The target is a rhodanese-like domain-containing protein from Gammaproteobacteria.

Target sequence: MPEGNYAGDLTCQEAWDVLTNDPTAVLVDVRTRIEWQLIGKPDLASVNKEPLYLQWVTMEGINPHFIEELKAQLVEKGVARDAPIIFMCQSGGRSRMSAMQCMEQGYSNCYNLAEGFEGALDEQQHRNSINGWKVAGLPWTQS

Starting minibinder: VKFIKLEPTNMEELRKLLREVLRKLADLDDEYYDIPDVKEIFRVLFSLIAKYGIEELRKALKQ

Backbone model:
Amino acid sequence: MPEGNYAGDLTCQEAWDVLTNDPTAVLVDVRTRIEWQLIGKPDLASVNKEPLYLQWVTMEGINPHFIEELKAQLVEKGVARDAPIIFMCQSGGRSRMSAMQCMEQGYSNCYNLAEGFEGALDEQQHRNSINGWKVAGLPWTQS
Amino acid sequence: VKFIKLEPTNMEELRKLLREVLRKLADLDDEYYDIPDVKEIFRVLFSLIAKYGIEELRKALKQ
Repeated sequence: MPEGNYAGDLTCQEAWDVLTNDPTAVLVDVRTRIEWQLIGKPDLASVNKEPLYLQWVTMEGINPHFIEELKAQLVEKGVARDAPIIFMCQSGGRSRMSAMQCMEQGYSNCYNLAEGFEGALDEQQHRNSINGWKVAGLPWTQS
Repeated sequence: VKFIKLEPTNMEELRKLLREVLRKLADLDDEYYDIPDVKEIFRVLFSLIAKYGIEELRKALKQ
């Protein structure tokens, strides 16, 4: 049982550097559609990329089609087995699980963006003050 | 799953509920979860979107 096996955690800046410098690298946002709508989405236009979107959890529970849909999207975009694939959620949990499952499918460089989009909760149970995509000053949009 | 207040009467109560629901949604990344709990989290979120609209909820989150 290869649980816990993935290529490693990245900070937001490390993830940005990979996305900027490696033309094969992709970002996969595994948050819910509601989170995309209410909180915003990463904007990769300045590095000529588009995030892949695939919910880890849906209203029916953990997405039972996650692996089938992930593989379909990776194949459609021509993502090689050794390309850096960076998974992101709100604060690193769902994306860690996603990276492990992607590794199980034979992709050798699946990373977890450990900080996530809005990062850790502060003392007042608010996000977006300690770390995360927005705190790092990385581009994002709210469409 | 249990929420502190499901019928907010002002913006501060709405913000607290919305943050609570989104926090619970993010916590579903654990290895264990209960399907009725997942459905309740989504039901509350859809209800808030239906009642207030996306733009009002975005405003609540930014305060």

All structures and binding effects described here were predicted by computation, and none was measured.

The first design combined A26G, D29Y and R58Q: probably a better binder, by prediction. In the loop after the binder's first helix, Tyr29 kept the aspartate's contacts with target Gly93 and Arg94, reached Met97 and made a backbone hydrogen bond to Trp56. Gly26 only grazed target Gln90, where alanine had packed, while Gln58 preserved the arginine's contacts with target Gln37, Leu38 and Gln142. The broad aromatic ring plausibly helped, though its effect was not isolated. All three substitutions entered the baseline.

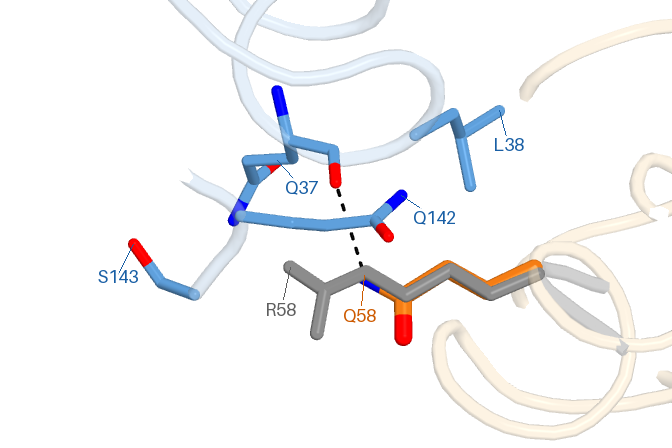
R58Q is shown near target Gln37, Leu38 and Gln142, with the old side chain gray, the new one orange and target residues blue. Each close-up shows one of several predicted models, with close polar atoms joined by dashes; the description keeps to bonds found in a majority of the models.

With E31N and L45E, binding was likely to be far poorer than the baseline's. Binder position 31 lost only a marginal contact with target Ile62. In the second helix, Glu45 still lay against target Ile34, but put a charge where leucine had offered a nonpolar surface, a likely liability. Binder Phe42 also slipped off Ile34, and Leu25 off target Glu35.

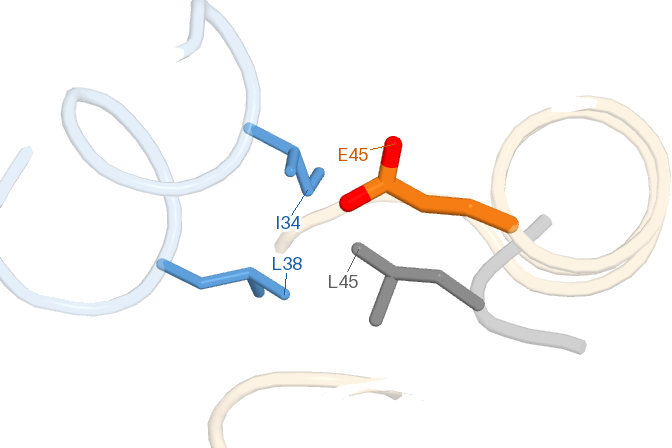
L45E is shown beside target Ile34 and Leu38.

According to the structural model, G26Y with V38F sharply decreased binding and left no reliable bound arrangement. Binder Gly26 had sat just off target Gln90 and Arg94, and Val38, in the second helix, had rested on target Met59 and Gly61. An aromatic ring may have been too bulky at either site.

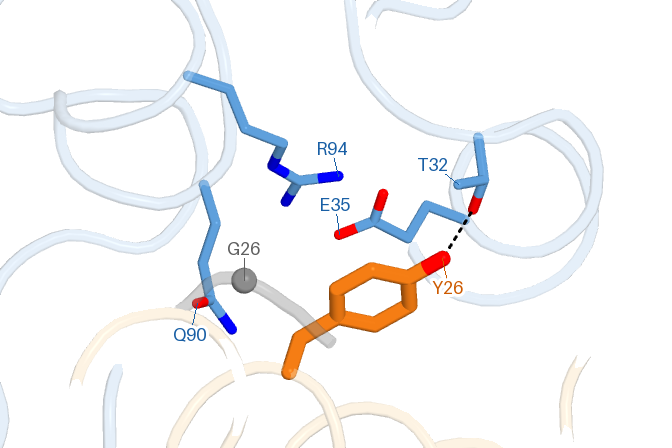
G26Y is shown with target Thr32, Glu35, Gln90 and Arg94.

Next came Y33Q and I35K, predicted to give a much worse binder. The binder's loop residue Tyr33 had covered target Gly61 and Ile62 and hydrogen-bonded to the Ile62 backbone, while Ile35 had brushed target Glu60 and Gly61. Neither replacement held a lasting contact. Binder Arg19 also lost its packing on target His126, and Tyr29 its bond to Trp56. Which substitution mattered more was unclear.

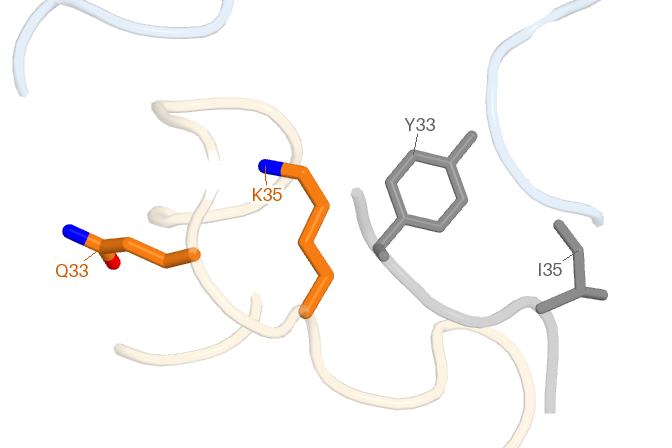
Y33Q and I35K are shown with the old binder laid onto the new pose, where no target residue is close enough to draw.

When R19A, Y33S and I35V were made, predicted binding was comparable, and the baseline stayed. Binder Ala19, in the first helix, gave up a hydrogen bond to target His126, but nearby Arg15 formed one instead. Val35 still skimmed target Glu60. Ser33 lost the tyrosine's contacts just as glutamine had, so that loss alone seemed insufficient to explain the previous design's drop.

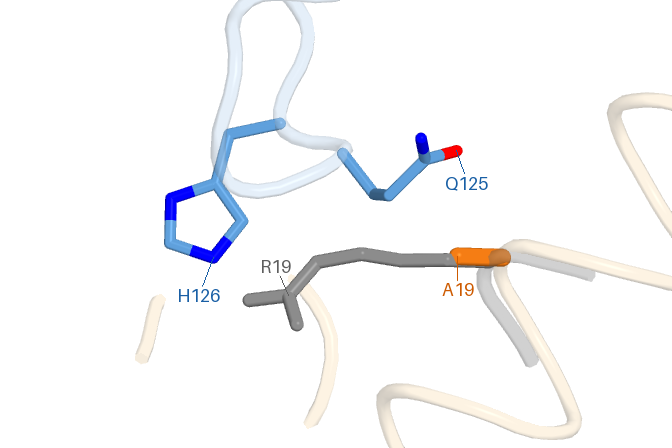
R19A is shown near target Gln125 and His126.

The model indicated that G26M with K39N greatly weakened binding, and it could not place the binder with confidence. Binder Lys39 had only skirted target Met59 and Glu60. This was the second design with a large residue at position 26, suggesting little room beside target Gln90 and Arg94, although both designs carried another substitution.

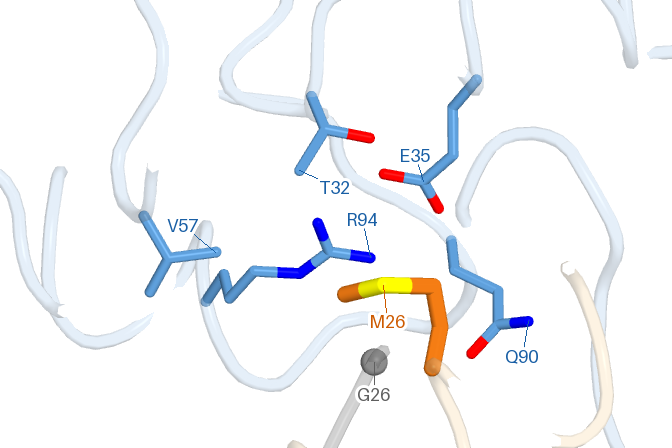
G26M is shown among target Thr32, Glu35, Val57, Gln90 and Arg94.

R19T, L57S and Q63T together: probably a far worse binder, with no dependable complex predicted. Binder Gln63 had made no stable contact, and Arg19 had already been replaced in a neutral design. That left Leu57 as the likeliest cause. It had packed from the third helix onto target Leu38, a nonpolar contact that a small, polar serine would struggle to supply.

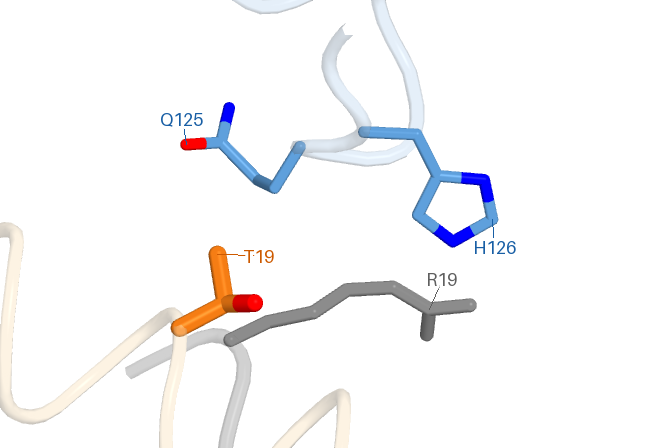
R19T is shown near target Gln125 and His126, with the variant laid onto the baseline's pose.

With R23L, V38W and F42L in place, binding was expected to be much poorer, and the binder's position became uncertain. Binder Arg23 had only lightly touched target Gln90, Leu121 and Arg127, whereas Phe42 had spanned target Thr32, Ile34, Thr58 and Met59. Leucine may have underfilled that site, while tryptophan at 38, like phenylalanine earlier, may have crowded target Met59 and Gly61.

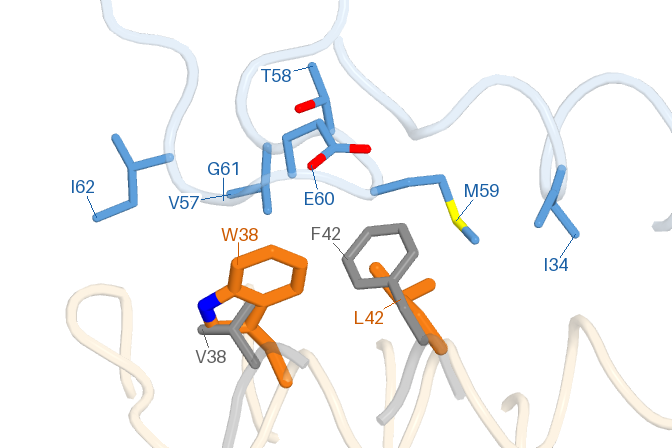
V38W and F42L are shown against target Ile34 and the loop from Val57 to Ile62.

In the structural model, D30G with Y33V increased binding. Both sat in the binder's loop. Asp30 had leaned on target Pro2, while Gly30 lightly touched Trp56, Ile62 and Met97. Val33 kept the packing on target Gly61 and Ile62 without the tyrosine's hydrogen bond, and binder Tyr29 lost its bond to Trp56. The contacts did not readily explain the gain, though glycine may have let the loop settle more easily. Both substitutions joined the baseline.

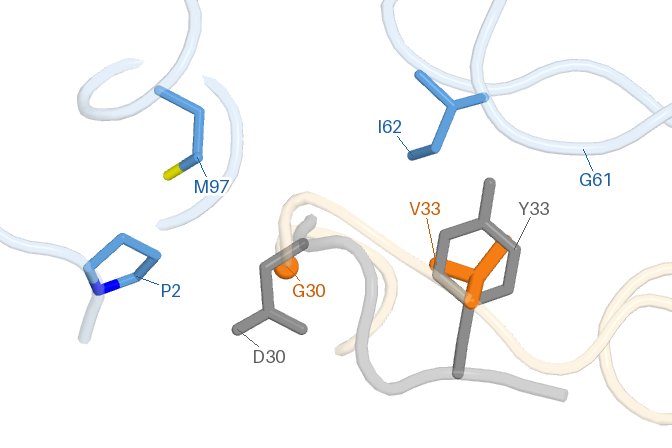
Y33V and D30G are shown with target Pro2, Gly61, Ile62 and Met97.

I49V paired with I54Q was predicted to be far worse than this new baseline, and yielded no trustworthy pose. Binder Ile49 had contacted target Ile34 from the second helix, and Ile54 had contacted Gln37 and Leu38 from the third. Shortening one and making the other polar probably eroded the cover over this hydrophobic patch.

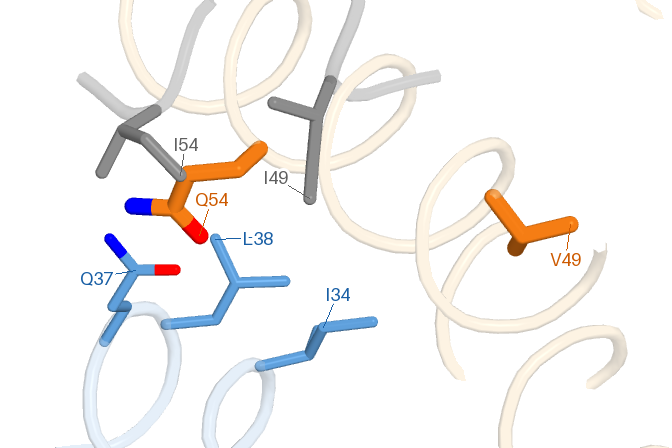
I54Q and I49V are shown by target Ile34, Gln37 and Leu38, with the variant laid onto the baseline's pose.

If R23E and L61D were introduced, binding was likely to fall steeply, and the model found no convincing complex. Binder Arg23 had rested on target Leu121, and Leu61, at the end of the third helix, on target Leu38. Both substitutions put a negative charge where a target leucine had been contacted, presumably a poor match.

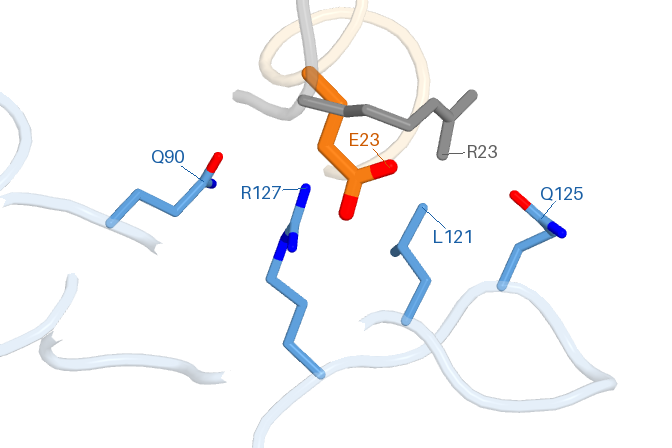
R23E is shown near target Gln90, Leu121, Gln125 and Arg127, with the variant laid onto the baseline's pose.

According to the prediction, K2N, L25A and F46N greatly reduced binding. Binder position 2 had no persistent contact before or after. Ala25, in the first helix, lost leucine's packing on target Thr32 and Glu35, and Asn46 hardly reached target Ile34, where phenylalanine had engaged both Ile34 and Met59. Binder Tyr29 and Val38 picked up target Val57 while Leu28 lost it, suggesting that the interface shifted once two large nonpolar side chains were gone.

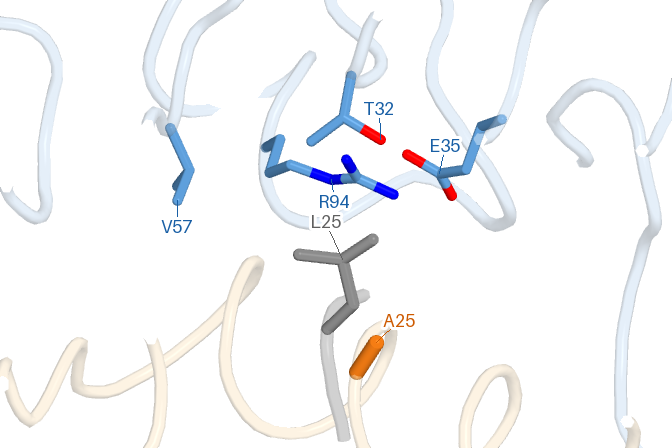
L25A is shown with target Thr32, Glu35, Val57 and Arg94.

R23K, L57R and Q63M: probably a much weaker binder, and one the model could not dock reliably. Lysine kept the charge of binder Arg23, near target Leu121, and position 63 had been free of steady contacts. L57R looked the most disruptive, since it placed a charge where leucine had met target Leu38. As with serine there, the accompanying substitutions prevented a firm attribution.

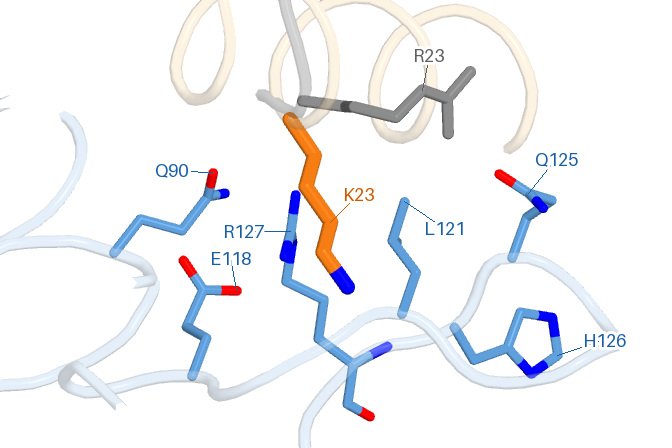
R23K is shown near target Gln90, Glu118, Leu121 and Arg127, with the variant laid onto the baseline's pose.

With L22A and F42L, expected binding was far poorer, and no pose was well supported. Binder Leu22 had hydrogen-bonded to target Gln90 through its backbone, which alanine could also do, so its side chain may have mattered for supporting the first helix. Leucine at 42 again removed the ring that had bridged target Thr32, Ile34, Thr58 and Met59.

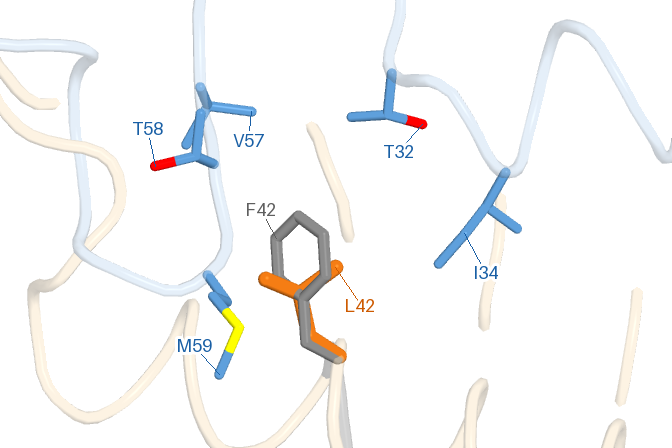
F42L is shown among target Thr32, Ile34, Thr58 and Met59, with the variant laid onto the baseline's pose.

By the model's account, L22P, Y29P and I54S severely decreased binding, leaving the complex unresolved. Proline at binder position 22 probably distorted the helix presented to target Gln90. Pro29 removed the ring that had met target Met1, Gly93 and Arg94, and Ser54 withdrew nonpolar bulk from target Gln37 and Leu38. Any of the three could have contributed.

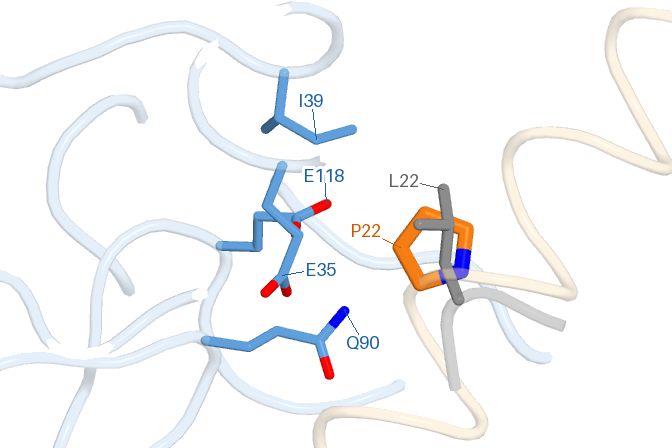
L22P is shown with target Glu35, Ile39, Gln90 and Glu118.

F42Y with Q58R was probably a neutral change in predicted binding, so neither was kept. Binder Tyr42 retained target Ile34, Thr58 and Met59 and lost only Thr32, consistent with an aromatic ring suiting this site. Arg58 made the same hydrogen bond to the backbone of target Gln37 as glutamine, and the same contacts with Leu38 and Gln142. This hinted that R58Q had added little to the first design.

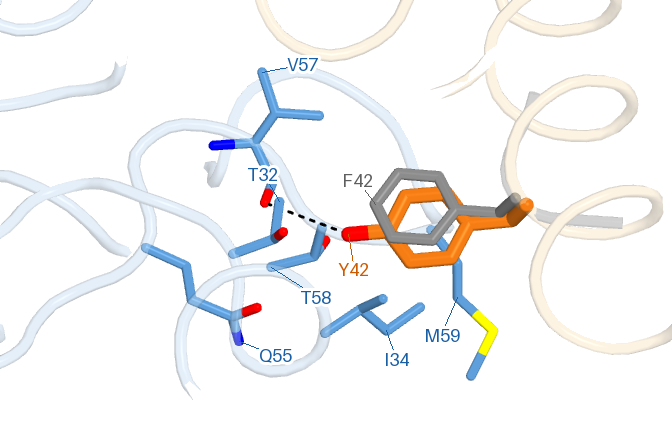
F42Y is shown with target Thr32, Ile34, Thr58 and Met59.

The best design carried A26G, D29Y, D30G, Y33V and R58Q. It was predicted to bind better than the starting minibinder, with a confidently modelled interface.

Final sequence: VKFIKLEPTNMEELRKLLREVLRKLGDLYGEYVDIPDVKEIFRVLFSLIAKYGIEELQKALKQ

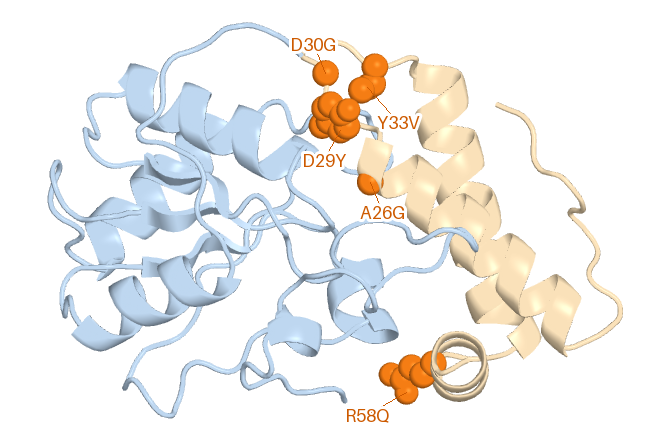
The final complex is shown with the target pale blue, the binder pale orange and the side chains that differ from the start as orange spheres.

Overall, the predictions favored hydrophobic cover for target Ile34, Leu38 and Met59, though substitutions always came in groups and single-position preferences remain inferences. On the binder, that meant an aromatic ring at 42, with Leu45, Phe46 and Ile49 around target Ile34, and Ile54, Leu57 and Leu61 around target Leu38. Leu22 and Leu25 were best retained in the first helix, and either glutamine or arginine at 58 could bond to the target's Gln37 backbone.

Elsewhere, the favored binder had Tyr29 against target Gly93 and Arg94, glycine at 26 and 30, and compact valines at 33 and 38 along the target's Met59 to Ile62 loop. The predictions argued against bulky residues at binder positions 26 and 38, proline in the first helix, and smaller, polar or charged replacements on the face that meets target Ile34 and Leu38.